# A minibinder for Halobacteria GDP-L-fucose synthase

Target sequence: MYGLPTVSLRYLTVYGPRMRPNMAISNFVSRCLHDEPPVIYGDGSQTRDFTYVDDVLWANERLLDTDVADGEIMNVGSTDTIDIETLAEVVRNQLAPDLDLVYGERNDADAEHTHADISKANELLGYEPTTDIREGVSEFIHWYRANKEWYDPLVRNS

Starting binder: DKEEKFKSVIRELRSRIYDAIMNGDSEISRSEVRHELAILSKEYGLNDEEVDEAIKLFKEFIRKRV

Computed backbone of the complex, before any changes:
């Protein structure tokens, strides 16, 4: 925050084209494209709030249309969370349905569940995220395939 | 042709917001979005009155997205 009287948006995990390469979704996609089982740390029951970049972009564009008072900070997230095992299955089923899932040691430092309360953004901006996780993953995979030569090494070395 | 300039401004504004989202994981603010819009509008030759009109049209565009 820069100390200006502003309305600010906070995001949890944003995914989609050009997302950070060291995230679960990008790692699952890379492994499936290499015929390697996705790796889930722990039992995969942990849940996360993944928000497709287009929904975050829309929320930012709403800042031009709103009379919301300066000094407000709002979470921008999705309407639902997804557990990591289900996310791995979504990716695996789209890319390599015959691959197994494998499980590794749980990282005790990881949050068990993350979820953004978007009620403030809904009330003040009219924010309603519209991208289903399966649709967003499909779009990301399409982008990943087209950009594999430069993006995949970043994922593999992260 | 004002309409083409407006469309170009909106496309580039979206690109800059996208870059900010993907390069930063912190907040983005209304003043930052408005600042970028003003810079881009001037780069495309819009005057102050045209910038105000562009903001109004952009708001209508956003409302129709849903």
């Amino acid at each position: 925050m820069y100390g200006l009287p502003t309305v600010s948006l906070r995001y949890l995990t944003v995914y989609g084209p050009r997302m950070r390469p060291n995230m679960a979704i990008s790692n699952f996609v890379s492994r499936c494209l290499h015929d390697e089982p996705p790796v889930i740390y722990g039992d995969g029951s942990q849940t996360r709030d993944f928000t497709y970049v287009d929904d975050v972009l829309w929320a930012n564009e709403r800042l031009l249309d709103t009379d919301v008072a300066d000094g407000e900070i709002m979470n921008v997230g999705s309407t639902d969370t997804i557990d990591i095992e289900t996310l791995a299955e979504v990716v695996r089923n789209q890319l390599a349905p015959d691959l197994d899932l494998v499980y590794g040691e749980r990282n005790d430092a990881d949050a068990e569940h993350t979820h953004a309360d978007i009620s403030k953004a809904n009330e003040l901006l009219g924010y309603e995220p519209t991208t289903d996780i399966r649709e967003g993953v499909s779009e990301f995979i399409h982008w990943y395939r087209a950009n594999k030569e430069w993006y995949d090494p970043l994922v593999r070395n992260s | 042709d004002k309409e083409e300039k407006f469309k170009s401004v909106i496309r580039e504004l979206r690109s800059r917001i996208y870059d900010a989202i993907m390069n930063g994981d912190s907040e983005i603010s209304r003043s930052e979005v408005r600042h970028e819009l003003a810079i881009l509008s001037k780069e495309y030759g819009l005057n102050d009155e045209e910038v105000d009109e562009a903001i109004k049209l952009f708001k209508e565009f956003i409302r129709k997205r849903v």

All structures and outcomes here were computed by a structure prediction model, and none was measured in a lab.

## The strand and its neighboring helices

Round 1 made four binder mutations: I to M at position 28, E to L at 32, V to R at 33 and F to L at 58. I28 had paired its backbone with the target's L9 and packed against Y11, V33 and F58 had met target L64, F58 also E61, and E32 had no stable partner. The predicted effect was neutral, so the starting binder remained the parent sequence. M28 lost the pairing, while L32 reached target M1, perhaps offsetting the loss.

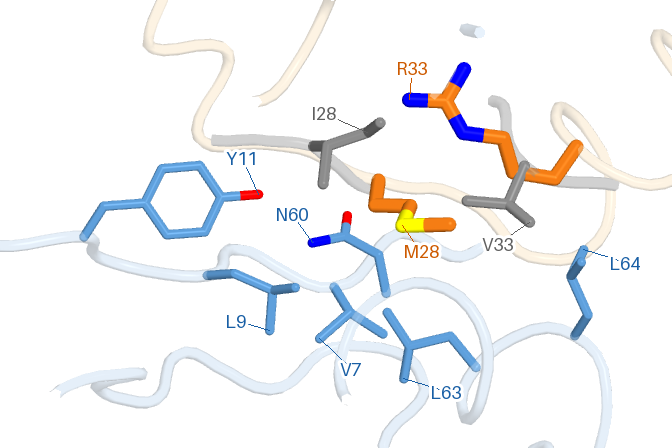
I to M at 28 and V to R at 33 near target L9, Y11 and L64, with old side chains gray, new ones orange and target residues blue. Here and below, any dashes link polar atoms that lie close in one sampled model; only those that persist from model to model count as bonds in the text.

Round 2 changed E to T at position 27 and I to S at 28, strand residues that had rested on the target's S8 and R10, and L9 and Y11, respectively. The predicted effect was strongly positive, and this became the parent sequence. T27 kept R10, while S28 retained the backbone pairing and hydrogen-bonded to target Y11 and N60. A small hydroxyl side chain probably suited these polar groups, although the two mutations were not separated.

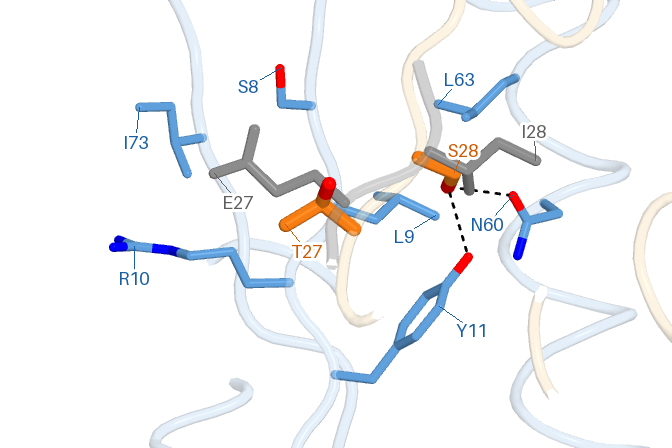
I to S at 28 and E to T at 27, beside target L9, R10, Y11 and N60.

Round 3 tried L to F at position 13, Y to W at 18, S to P at 28 and R to A at 63. In that order, the old residues had touched the target's L64; P17, R18, V53 and L57; L9, Y11 and N60; and W58. The predicted effect was strongly negative, and the model could not place the binder reliably. Proline, lacking both a backbone NH and a hydroxyl, was a plausible cause.

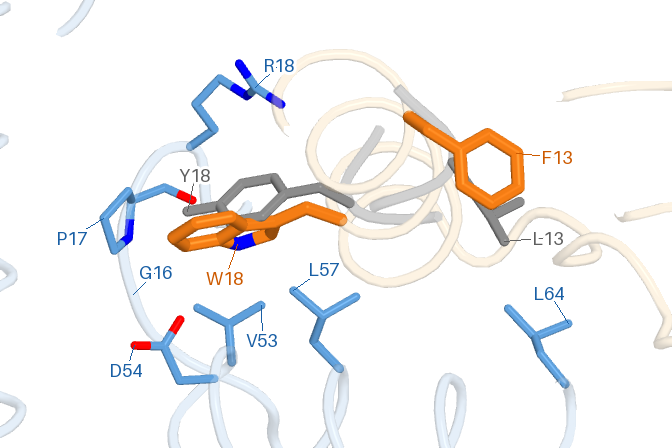
Y to W at 18 and L to F at 13, with target P17, R18, V53 and L64.

Round 4 combined D to Y at position 19, R to F at 30, R to L at 34 and I to F at 55. D19 and R30 had formed salt bridges with the target's R18 and D70, R34 had bonded to its L64 backbone, and I55 had touched D65. Again the predicted effect was strongly negative, with no dependable binding pose. Replacing three charged residues with hydrophobic ones may have removed too much polar anchoring.

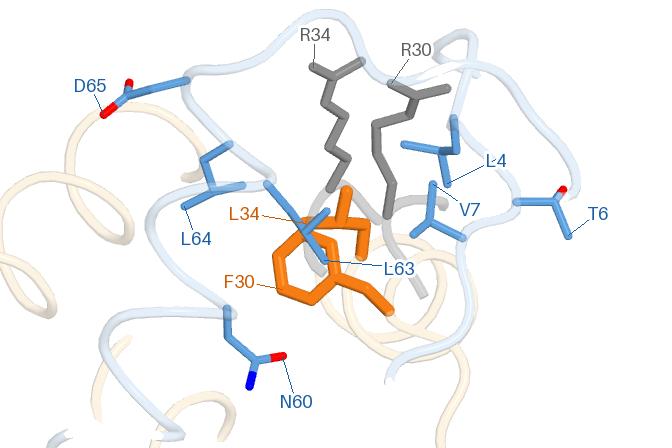
R to F at 30 and R to L at 34, near target V7, L63 and L64.

## Helix 1 and the flanking contacts

Round 5 introduced Y to L at position 18, S to Y at 26, V to T at 33 and R to E at 34. Y18 had hydrogen-bonded to the target's P17 backbone, S26 had paired with Y11, and V33 and R34 had contacted L64. The predicted effect was negative by a wide margin. Y26 gained a bond to target R20, but L18 kept only R18 and V53, and E34 lost the backbone bond. Those lost bonds may have outweighed the gain.

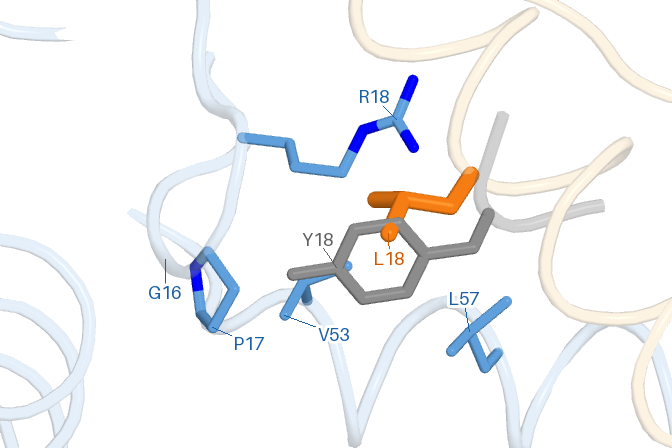
Y to L at 18, among target P17, R18, V53 and L57.

Round 6 changed Y to M at position 18, on the same target patch, and F to Y at 58, which by then lacked a regular partner. The predicted effect was negative. Y58 found no partner either, and M18, like leucine, lost target P17 and L57. This suggested that position 18 benefited from a polar tip.

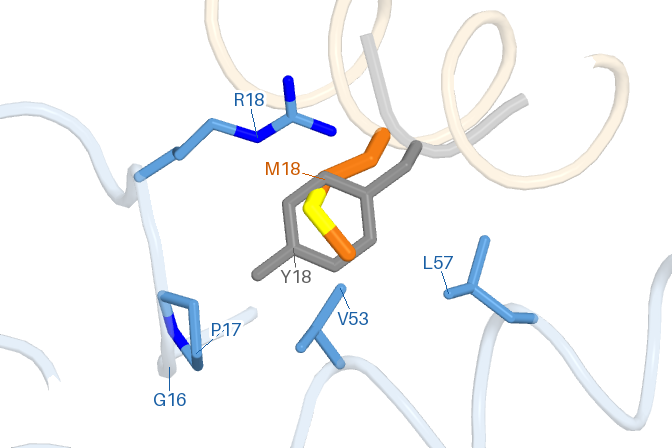
Y to M at 18, facing target P17, R18, V53 and L57.

Round 7 made N to Y at position 23, S to T at 29, F to I at 58 and I to N at 62. S29 had touched the target's T6 and I62 had grazed E61, while the other two had no lasting contacts. The predicted effect was positive, and all four were carried forward. Y23 bonded to target R18 and R20, T29 added S8, I58 packed against E61 and L64, and N62 bonded to W58 and E61. The gain may have been shared across this broader interface.

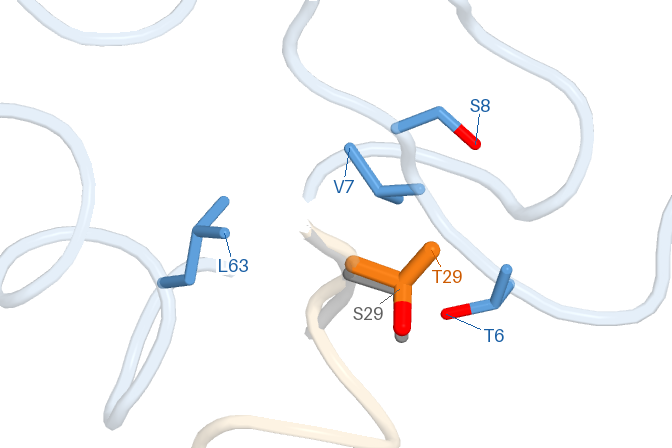
S to T at 29, alongside target T6, V7 and S8.

Round 8 tested I to S at position 17, T to V at 27, L to I at 37 and N to F at 62. I17 had packed on the target's L57 and N60, T27 had bonded to Y11, L37 had met L64, and N62 had bonded to W58 and E61. A large negative effect was predicted. S17 bonded to target N60 but left L57, and V27 and F62 lost their predecessors' bonds. Poorer hydrophobic cover and lost polar links probably both contributed.

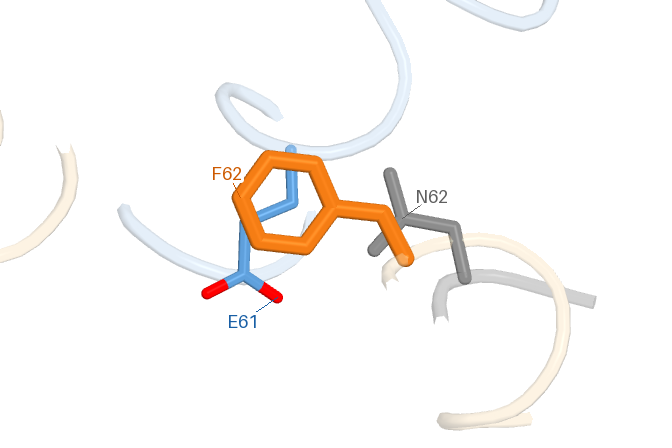
N to F at 62 near target E61, with the old binder laid onto the new pose.

Round 9 changed I to L at position 17, Y to K at 18, M to L at 22 and R to K at 63. I17 had covered the target's L57 and N60, Y18 its P17, R18 and V53, and M22 a patch including V14, M19 and V53; R63 had been free. The predicted effect was positive, giving a new parent sequence. Both leucines kept much of the packing, and K18 lay across target V53 and L57 to form a salt bridge with D54. Lysine's hydrocarbon stem and charged tip seemed well matched to this site, though it was not tested alone.

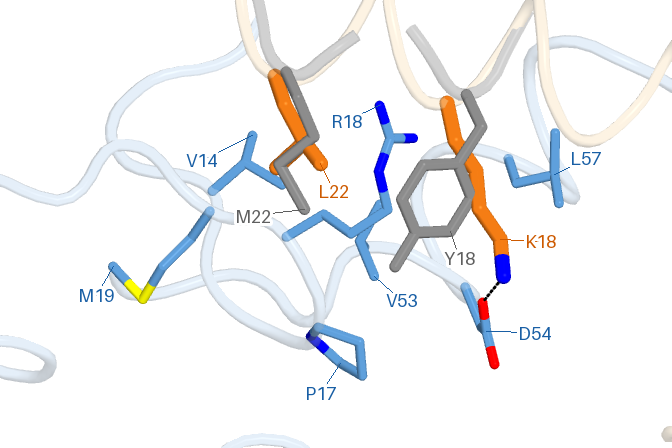
M to L at 22 and Y to K at 18, with target V14, M19, V53, D54 and L57.

## The strand's flanks and the binder's tail

Round 10 paired S to G at position 26 with R to L at 30. S26 had contacted the target's Y11, and R30 had engaged T6, V7, L63, T66, V68 and D70. The predicted effect was negligible, and the parent sequence stayed. L30 lost the salt bridge and several hydrogen bonds but still packed on target V7 and L63. Both residues kept their backbone pairing, with target Y11 and V7, which may have mattered more.

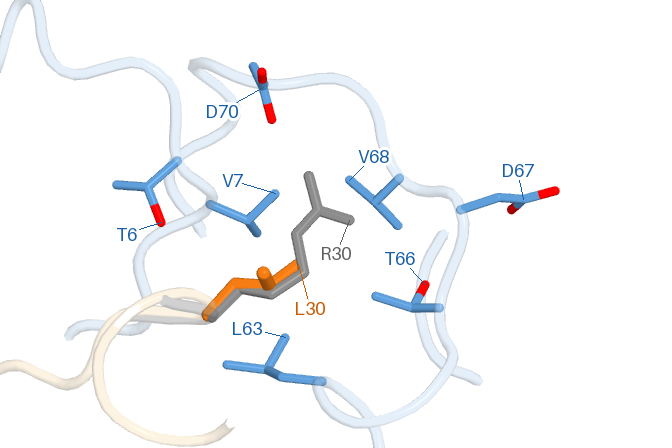
R to L at 30, near target V7, L63, V68 and D70.

Round 11 changed K to Q at position 64 and V to Q at 66, neither of which had consistently touched the target. No real change was predicted, and neither was kept. Q66 reached target W58 while binder I55 lost target D65, suggesting little net benefit from the tail.

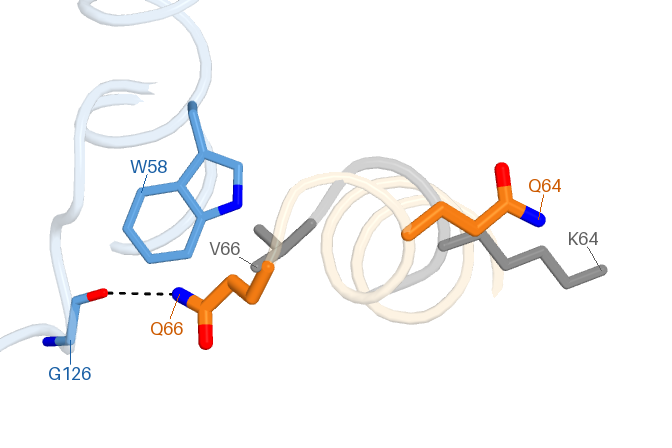
V to Q at 66 and K to Q at 64, near target W58.

Round 12 combined S to G at position 26, beside the target's Y11, with V to Q at the unengaged position 66. The predicted effect was again neutral, leaving the parent sequence unchanged. G26 preserved the backbone pairing, so the serine side chain appeared dispensable. Q66 met target W58 and E128 without evident benefit.

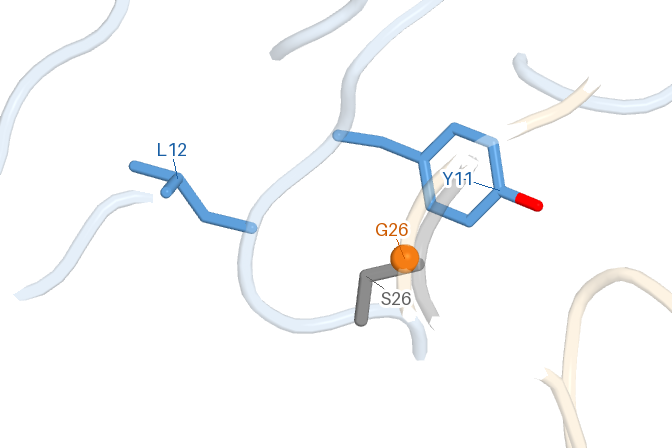
S to G at 26, beside target Y11 and L12.

## Around target L57, N60 and Y11

Round 13 made L to H at position 17 and S to M at 28. L17 had packed against the target's L57, and S28 had bonded to L9, Y11 and N60. The predicted effect was negative. M28 kept the L9 pairing but lost both side-chain hydrogen bonds, which fitted a preference for serine. H17 still met target L57, though its polarity may also have hurt.

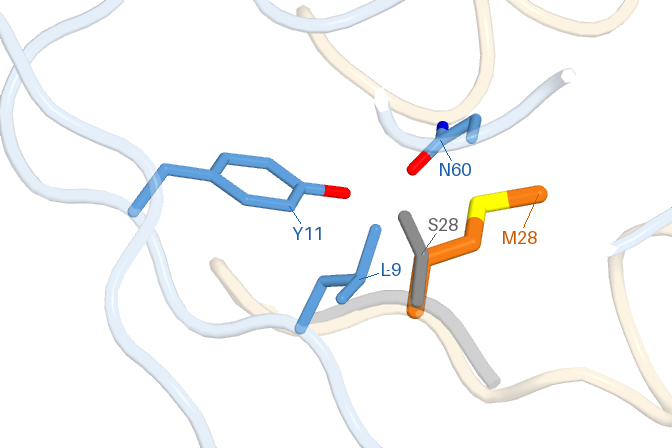
S to M at 28, among target L9, Y11 and N60.

Round 14 changed K to Y at position 18 and R to L at 30, residues that had formed salt bridges with the target's D54 and D70. The predicted effect was sharply negative. Y18 touched only target V53, without regaining its earlier P17 bond, and L30 now lost even the V7 pairing. Since L30 had been tolerated in round 10, losing K18, or both anchors together, was the likelier cause.

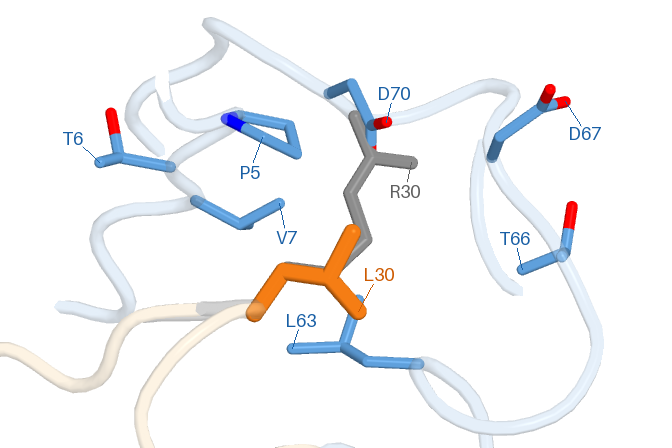
R to L at 30, with target P5, V7, L63 and D70.

Round 15 tried L to M at position 13, R to N at 14, T to K at 27 and V to L at 33. L13 had brushed the target's L64, R14 had formed a salt bridge with E61, T27 had bonded to Y11, and V33 had met N60 and L64. The predicted effect was strongly negative. L33 added target L63, but M13, N14 and K27 made little or no contact. The lost salt bridge and strand bond were possible reasons.

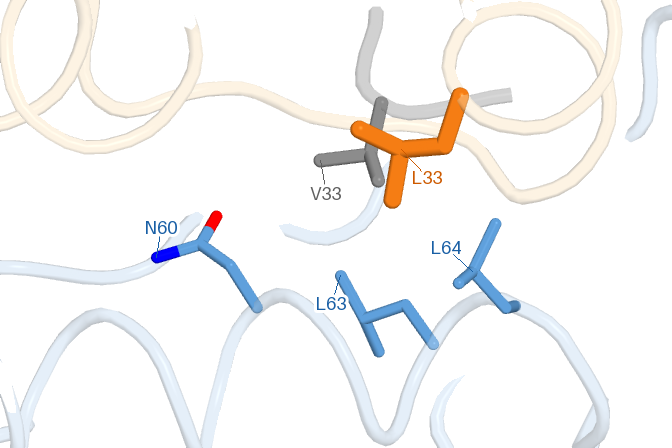
V to L at 33, against target N60, L63 and L64.

Round 16 made Y to F at position 23, S to G at 26, T to E at 27 and L to V at 57. Y23 had bonded to the target's R18, M19 and R20, S26 and T27 had bonded to Y11, and binder L57 had no stable contact. The predicted effect was about neutral, and the parent sequence was retained. F23 kept only target R20, while E27 engaged S8 and formed a salt bridge with R10, possibly compensating.

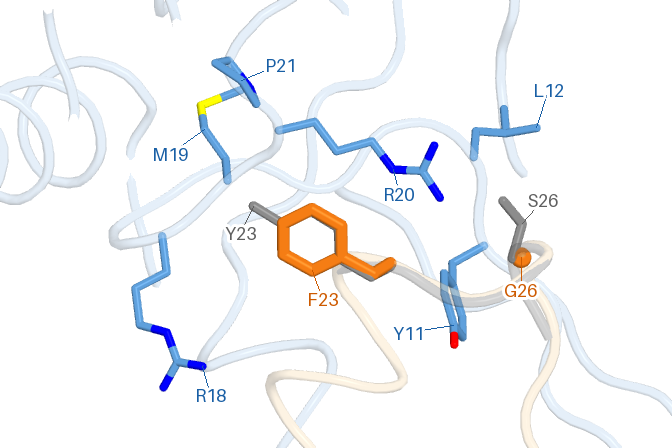
Y to F at 23 and S to G at 26, near target Y11, R18, M19 and R20.

## What the target favors

The best design came from round 9 and carried the mutations of rounds 2, 7 and 9. It was predicted to be far better than the start, with a confidently modelled interface.

Final binder: DKEEKFKSVIRELRSRLKDAILYGDSTSTRSEVRHELAILSKEYGLNDEEVDEAIKLIKEFNKKRV

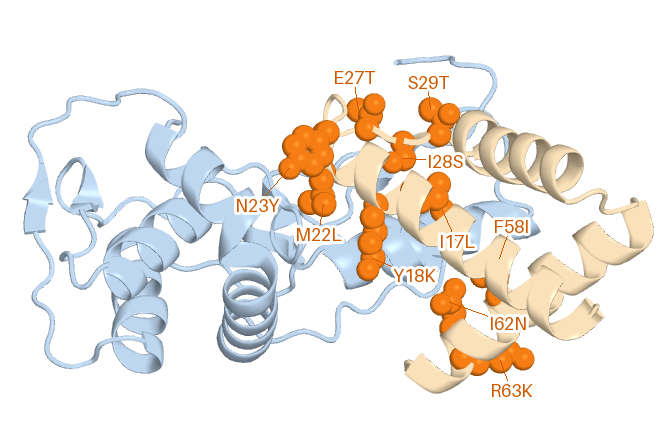
The whole final complex, with the target pale blue, the binder pale orange and side chains that differ from the start as orange spheres.

The predictions favored backbone pairing of binder positions 26, 28 and 30 with the target's Y11, L9 and V7, and a small hydroxyl side chain at 28 to reach Y11 and N60. On helix 1, they favored aliphatic residues at 17, 21 and 22 over the target's V14, V53 and L57 patch. Charged R14, K18 and D19 bordered it, meeting target E61, D54 and R18. Binder V33, R34, L37 and I58 surrounded target L64, while Y23 and N62 added hydrogen bonds on either flank.

Designs fared worse in the predictions with proline or methionine replacing S28, a purely hydrophobic residue at 18, a polar one at 17, or several polar anchors removed together. Most of these preferences were inferred from combined mutations. The side chains at 26, 64 and 66 appeared to matter little.